# Editing a nanobody against a NUMOD4 motif-containing protein

The starting design is a 112-residue nanobody with no dependable predicted position on its target, a NUMOD4 motif-containing protein from Bacteroidota.

Target sequence: MNALRNKIIKAYGGMELWSAVDRITVVANIDGINWQKKGHPGLFNNTQIEIYTKAQFVRYIPIDKNWYSTYEPNLVRIFNRENNTLIEELYHPRQSFIGFDRDSKWTLLQAVYFASYAMWNYFNIPFIFMSKDYNIKELDIWSEDGIHLRRIQVTFPDYITTHNKQQIFYINENGLIVRHDYNAEIMGKGGAAHYLNDYTEIDGLMFPMKRRVFKRLDDNTSLKPEPLLISIDINDLILK

Starting design: EVQLVESGGGLVQAGGSLRLSCVASGIEFNYFMRAWYRQPPGNERDWVATIEFDETKYADSVKGRFTVSRDNAKNTLYLQMNSLEPEDTATYYCWDEPHAIWGQGTLVTVSS

This is the structural model for those sequences.
Amino acid sequence: MNALRNKIIKAYGGMELWSAVDRITVVANIDGINWQKKGHPGLFNNTQIEIYTKAQFVRYIPIDKNWYSTYEPNLVRIFNRENNTLIEELYHPRQSFIGFDRDSKWTLLQAVYFASYAMWNYFNIPFIFMSKDYNIKELDIWSEDGIHLRRIQVTFPDYITTHNKQQIFYINENGLIVRHDYNAEIMGKGGAAHYLNDYTEIDGLMFPMKRRVFKRLDDNTSLKPEPLLISIDINDLILK
Amino acid sequence: EVQLVESGGGLVQAGGSLRLSCVASGIEFNYFMRAWYRQPPGNERDWVATIEFDETKYADSVKGRFTVSRDNAKNTLYLQMNSLEPEDTATYYCWDEPHAIWGQGTLVTVSS
Repeated sequence: MNALRNKIIKAYGGMELWSAVDRITVVANIDGINWQKKGHPGLFNNTQIEIYTKAQFVRYIPIDKNWYSTYEPNLVRIFNRENNTLIEELYHPRQSFIGFDRDSKWTLLQAVYFASYAMWNYFNIPFIFMSKDYNIKELDIWSEDGIHLRRIQVTFPDYITTHNKQQIFYINENGLIVRHDYNAEIMGKGGAAHYLNDYTEIDGLMFPMKRRVFKRLDDNTSLKPEPLLISIDINDLILK
Repeated sequence: EVQLVESGGGLVQAGGSLRLSCVASGIEFNYFMRAWYRQPPGNERDWVATIEFDETKYADSVKGRFTVSRDNAKNTLYLQMNSLEPEDTATYYCWDEPHAIWGQGTLVTVSS
């Protein structure tokens, strides 16, 4: 297990380079039918996102809107962009989803919570797996489209806000994650198969510039190409 | 628990300089965004300057005259104000993004 984890971290650029990064800034287009289903079509279709690497903190700055948001696990906020006044906030946002189902609409603060913790996870993985607080288990090889993929099951510590406790990552022969499976608890149902593509090297670190999320079926295949649940296209990425 | 305390305001003649300080207590935020705002008499609070990590940004009205900086060892945010003009008269506030808190403000009066 340590050998596969070390291979993955090396493929991504190594912990030395990662430890020097305090914030990742991206410009992204985020879409997919799940935003419409939750009452927020096009909410983040053109946005700047600032992701911290040493704290669970994310800022969304939609390019054409008069507000920005901040996120930490127990507090989400919306601010007026011009004068920095607090517009609204939600303490303990995860608790606000109790009793929700697939037909429930989200408030803006709930949408920000989901988008923020997800993006924090997506950019800090796999480097956070070097912490001893993550339990990592190798699973059987999975074959997809004629390609053999090694898989790891990762159990997340309780202090990390994430989709669900145990998630599965599919690793190509070069050590890069190409598929990520989870059940997003606050979505209310069903499994996701999340594909990572268009890896690009930036300052020695590897980043997937395109992500596509589909429904995961009972036989572990995915329902492609439709419906596309969530898409993420990174158009610019800067490390600080 | 977390508090921001501004100081260094006062009366100064046009063309003069002042240095404002904002001391934070109860936190250790070396890299998160901190900002200066000002509220002219009878007006709304306007953004002045922002610092996050080593990046600084300024309102057009103060570019080239004001400089924001910080001393992480002292947990202090500074605003160096040069070439002051009467329109710079305002109560100056510091703001801390992670806690969404404001200081009490310090009054700057620039006489002609």

Every structure and binding effect here is a computational prediction rather than a measurement. Residues are numbered sequentially along each chain, not by an antibody scheme. Each trial edits the parent sequence, meaning the best design so far.

## Trial 1: F32Q/H99Y

Problem: Does F32Q/H99Y weaken binding?

Solution: Yes, it is predicted to. The binder trades an aromatic ring for an amide in CDR1, and histidine for tyrosine in CDR3. Neither design is placed reliably, so contacts cannot explain the result. Both edits are dropped.

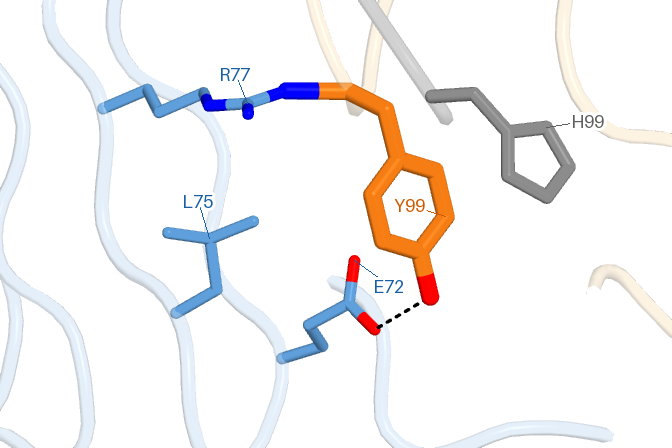
H99Y with target Glu72, Leu75 and Arg77, showing the old side chain in gray, the new in orange and target residues in blue. Throughout, dashed lines are the polar contacts of just the one model drawn; only those that persist from model to model count as bonds in the text.

## Trial 2: F53L

Problem: Evaluate F53L: better binder, worse binder, or equivalent?

Solution: A worse binder, by prediction. The placement remains uncertain, but this lone edit suggests that CDR2 position 53 prefers a ring to leucine's smaller, branched chain. Phe53 stays.

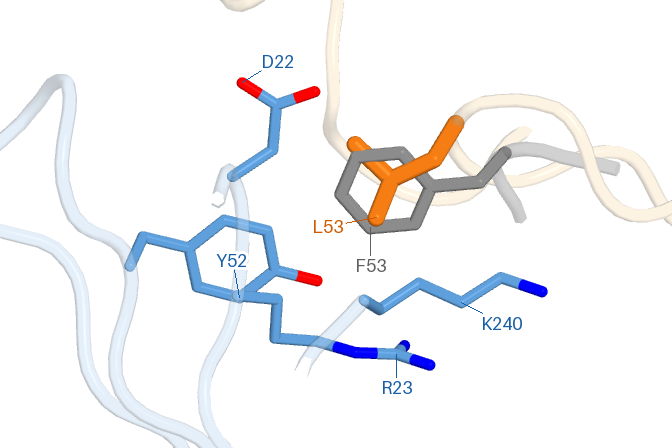
F53L with target Asp22, Arg23, Tyr52 and Lys240.

## Trial 3: N30G/M33R

Problem: How would N30G/M33R change engagement with the target?

Solution: It strengthens modelled engagement, and a definite pose emerges. In CDR1, Arg33 hydrogen-bonds to target Tyr68 and lies against target Arg59, despite their shared positive charge. Binder Gly30 makes no lasting contact, though glycine may let the loop bend differently. Either edit could be responsible, and both are kept.

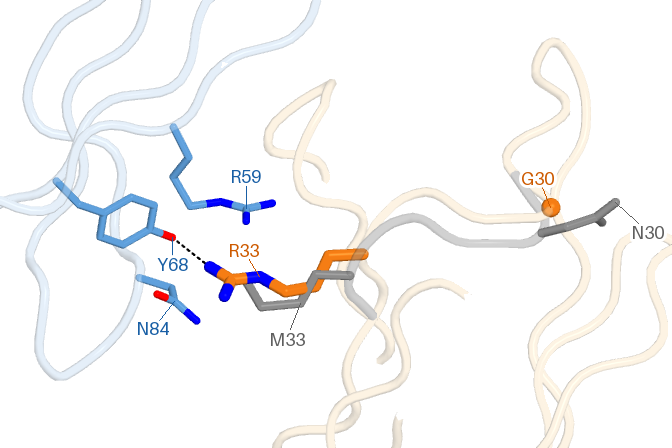
N30G/M33R with target Arg59, Tyr68 and Asn84.

## Trial 4: R34Q

Problem: Does R34Q enhance affinity over the parent sequence?

Solution: Yes, predicted affinity rises. Neither side chain at this CDR1 position steadily touches the target, so the effect is probably indirect. Binder Phe32 now meets target Ala55, and binder Arg33 gains a salt bridge to target Glu50 while nearing the target's positive Arg23. Removing a charge may help the loop settle. Gln34 is kept.

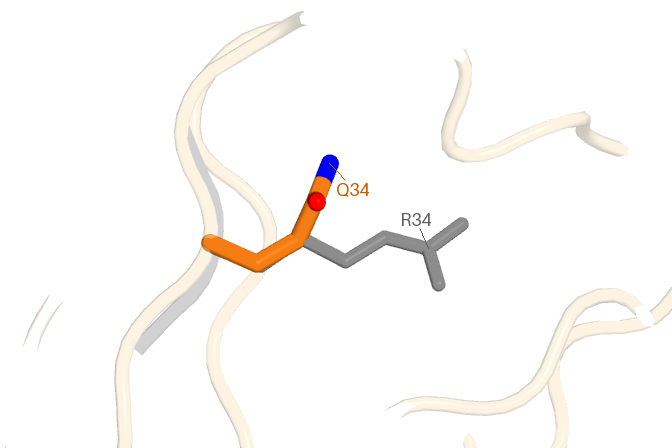
R34Q, with no target residue near enough to draw.

## Trial 5: R33K/F53L

Problem: What happens to binding if R33K/F53L is introduced?

Solution: Computed binding decreases. Lys33 stays near the like-charged target Arg59 but loses arginine's packing there and its salt bridge to target Glu50. Leu53 still touches target Asp22 and Arg23 but no longer Tyr52. Binder Glu97 also trades packing against target Arg59 for a hydrogen bond to target Tyr68. Both edits plausibly cost something, and neither is kept.

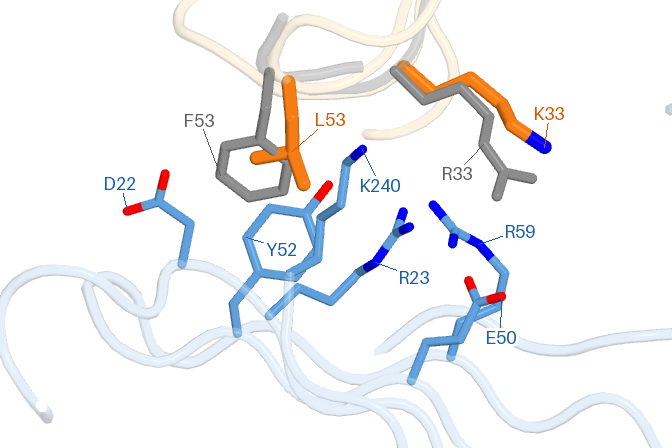
R33K/F53L with target Asp22, Arg23, Glu50, Tyr52 and Arg59.

## Trial 6: F53I/E97N

Problem: Verdict on F53I/E97N?

Solution: Strongly detrimental in the prediction, with no reliable pose left. In the parent sequence, Phe53 rests on target Asp22, Arg23 and Tyr52, while CDR3's Glu97 touches target Thr70 and forms a salt bridge with target Arg59. Neutral asparagine cannot replace that charge pairing, and isoleucine lacks the ring's broad face. Either loss may matter, and both edits are dropped.

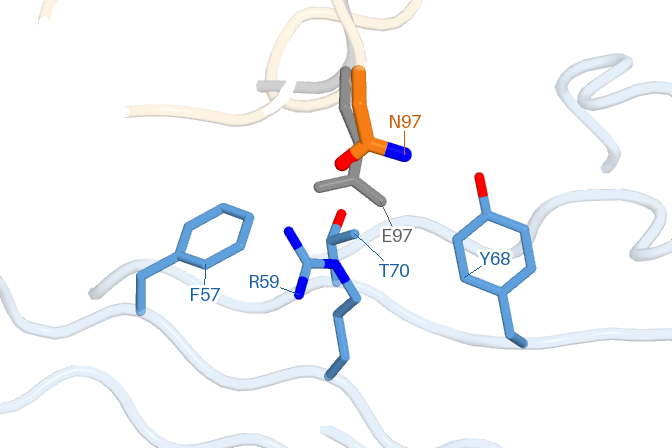
E97N overlaid on the earlier pose, with target Phe57, Arg59, Tyr68 and Thr70.

## Trial 7: E97P/P98Y

Problem: Does E97P/P98Y weaken binding?

Solution: Yes, predicted binding falls sharply, and the placement becomes uncertain. The acid that pairs with target Arg59 is again removed. Shifting the proline may also reshape CDR3, where Pro98 has a backbone hydrogen bond to target Arg77. The parent sequence stands.

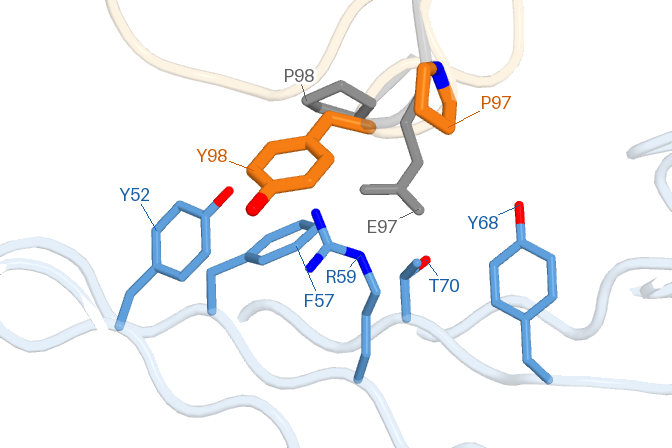
E97P/P98Y overlaid on the earlier pose, with target Tyr52, Phe57, Arg59, Tyr68 and Thr70.

## Trial 8: Y31L/A100V

Problem: Is Y31L/A100V a better, worse or equivalent binder?

Solution: A far worse one in the model, with no settled pose. Binder Tyr31 normally leans on target Tyr52 and Lys54 and hydrogen-bonds to the latter's backbone. Binder Ala100 fits against target Arg77 and Phe79. Leucine lacks both ring and hydroxyl, and valine may crowd a snug site. Neither is kept.

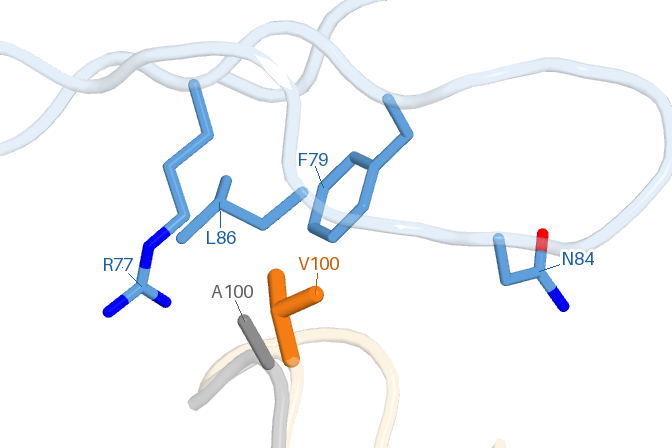
A100V overlaid on the earlier pose, with target Arg77, Phe79, Asn84 and Leu86.

## Trial 9: R33M/P98L

Problem: How would R33M/P98L change engagement?

Solution: It is expected to strengthen it. Leu98 retains the backbone hydrogen bond to target Arg77 and adds hydrophobic contact with target Phe57. Met33 only grazes target Tyr52 and Arg59, giving up the salt bridge to target Glu50 but also removing a positive charge near two target arginines. The contributions cannot be separated, and both edits carry forward.

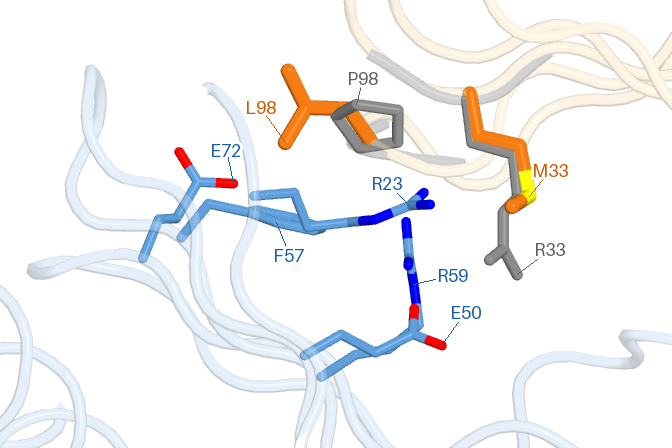
R33M/P98L with target Arg23, Glu50, Phe57, Arg59 and Glu72.

## Trial 10: Y31F/M33R

Problem: Does Y31F/M33R show enhanced affinity over the parent sequence?

Solution: Yes, computed affinity is enhanced. Phe31 loses tyrosine's hydrogen bond but extends its packing from target Tyr52 to Lys54 and Ala55, which may suit a less polar ring. Arg33 again lies against the like-charged target Arg59, while binder Trp95 loses contact with target Phe79. Both edits are kept. Arginine's return suggests that its removal was not essential to the previous gain.

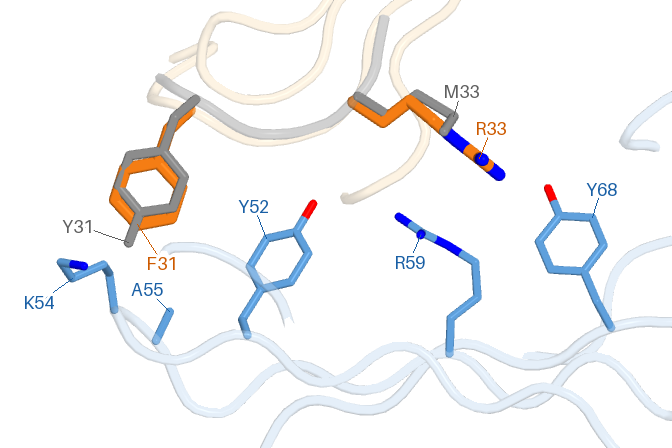
Y31F/M33R with target Tyr52, Lys54, Ala55, Arg59 and Tyr68.

## Trial 11: F31Y/R33E

Problem: Suppose F31Y/R33E is introduced. What happens to binding?

Solution: Predicted binding drops steeply, and no clear pose survives. An acid near target Arg59 looks attractive, yet this variant differs from the well-placed design of trial 9 only in having Glu33 for Met33. That implicates the glutamate, perhaps through repulsion from target Glu50 or from binder acids already paired with that arginine. Both edits are dropped.

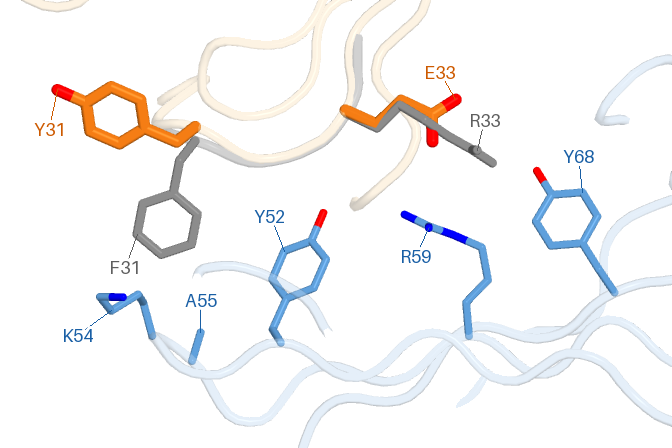
F31Y/R33E overlaid on the earlier pose, with target Tyr52, Lys54, Ala55, Arg59 and Tyr68.

## Trial 12: F31G/L98F

Problem: Verdict on F31G/L98F?

Solution: Highly detrimental, as modelled. Gly31 merely brushes target Tyr52, whereas Phe31 covers target Tyr52, Lys54 and Ala55. Phe98 preserves leucine's contacts and adds target Glu72, so the missing CDR1 ring is the likelier cause, though it is not tested alone. The parent sequence stands.

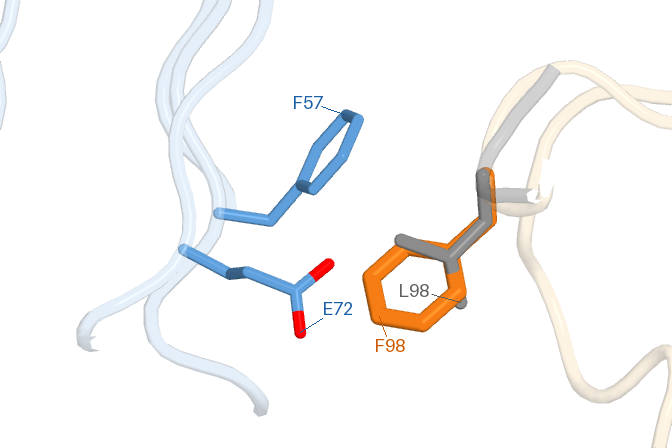
L98F with target Phe57 and Glu72.

## Trial 13: F53Y/A100L

Problem: Does F53Y/A100L weaken binding?

Solution: Yes, greatly in the prediction, and the binder loses its defined position. Tyrosine adds a hydroxyl where Phe53 sits against target Asp22, Tyr52 and Lys54. Leucine adds bulk where Ala100 meets target Arg77 and Phe79. Crowding there would agree with trial 8, but either edit could be responsible. Neither is kept.

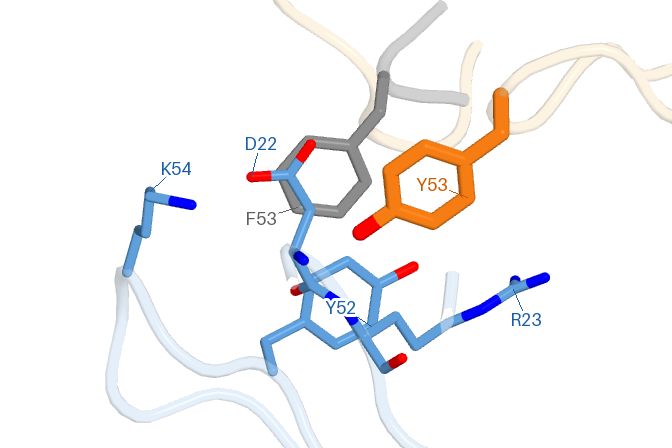
F53Y with target Asp22, Arg23, Tyr52 and Lys54.

## Trial 14: E52V/L98G

Problem: Evaluate E52V/L98G: better, worse, or equivalent?

Solution: A much worse predicted binder, without a trustworthy pose. CDR2's Glu52 forms salt bridges with target Arg23 and Arg59 and a hydrogen bond to target Tyr52, none of which valine's side chain can supply. Gly98 removes the side chain that meets target Phe57 and may loosen CDR3. Both edits are dropped.

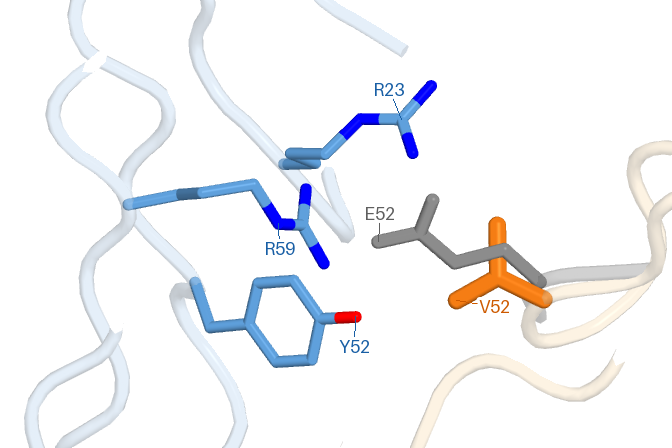
E52V overlaid on the earlier pose, with target Arg23, Tyr52 and Arg59.

## N30G/Y31F/M33R/R34Q/P98L

The best design comes from trial 10. It has a confidently modelled interface and is predicted to bind far better than the starting design.

Final design: EVQLVESGGGLVQAGGSLRLSCVASGIEFGFFRQAWYRQPPGNERDWVATIEFDETKYADSVKGRFTVSRDNAKNTLYLQMNSLEPEDTATYYCWDELHAIWGQGTLVTVSS

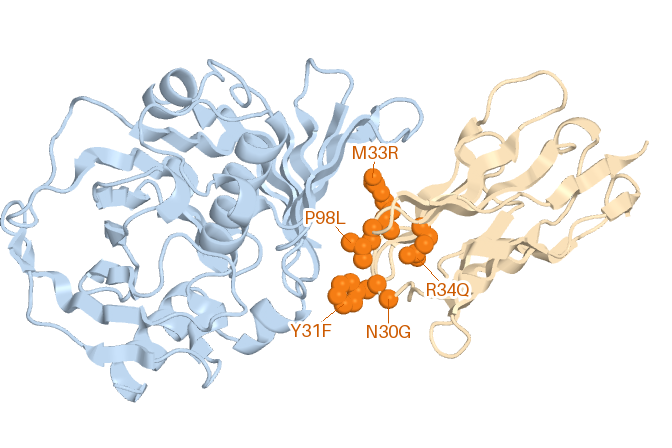
The final complex, with the target in pale blue, the binder in pale orange and side chains that differ from the start as orange spheres.

## What this target wants

The predictions favor acids facing the basic residues on the target's strands. Binder Glu52 pairs with target Arg23 and Arg59, binder Glu97 with target Arg59, and the untested binder Glu55 with target Arg23 and Lys240.

They also favor aromatic packing around target Tyr52, supplied by binder Phe31, Phe32 and Phe53. In CDR3, a hydrophobic Leu98 suits target Phe57, and a small Ala100 suits target Arg77 and Phe79. Binder Tyr37 and Trp95, both untested, contact target Asn84. Binder position 33 accommodates arginine or methionine, and glutamine beats arginine at 34 without steady contact.

On the binder, the predictions argue most directly against leucine at 53 and glutamate at 33. Paired edits, which leave individual causes less certain, also warn against removing the acids at 52 and 97, losing the ring at 31, or enlarging 100.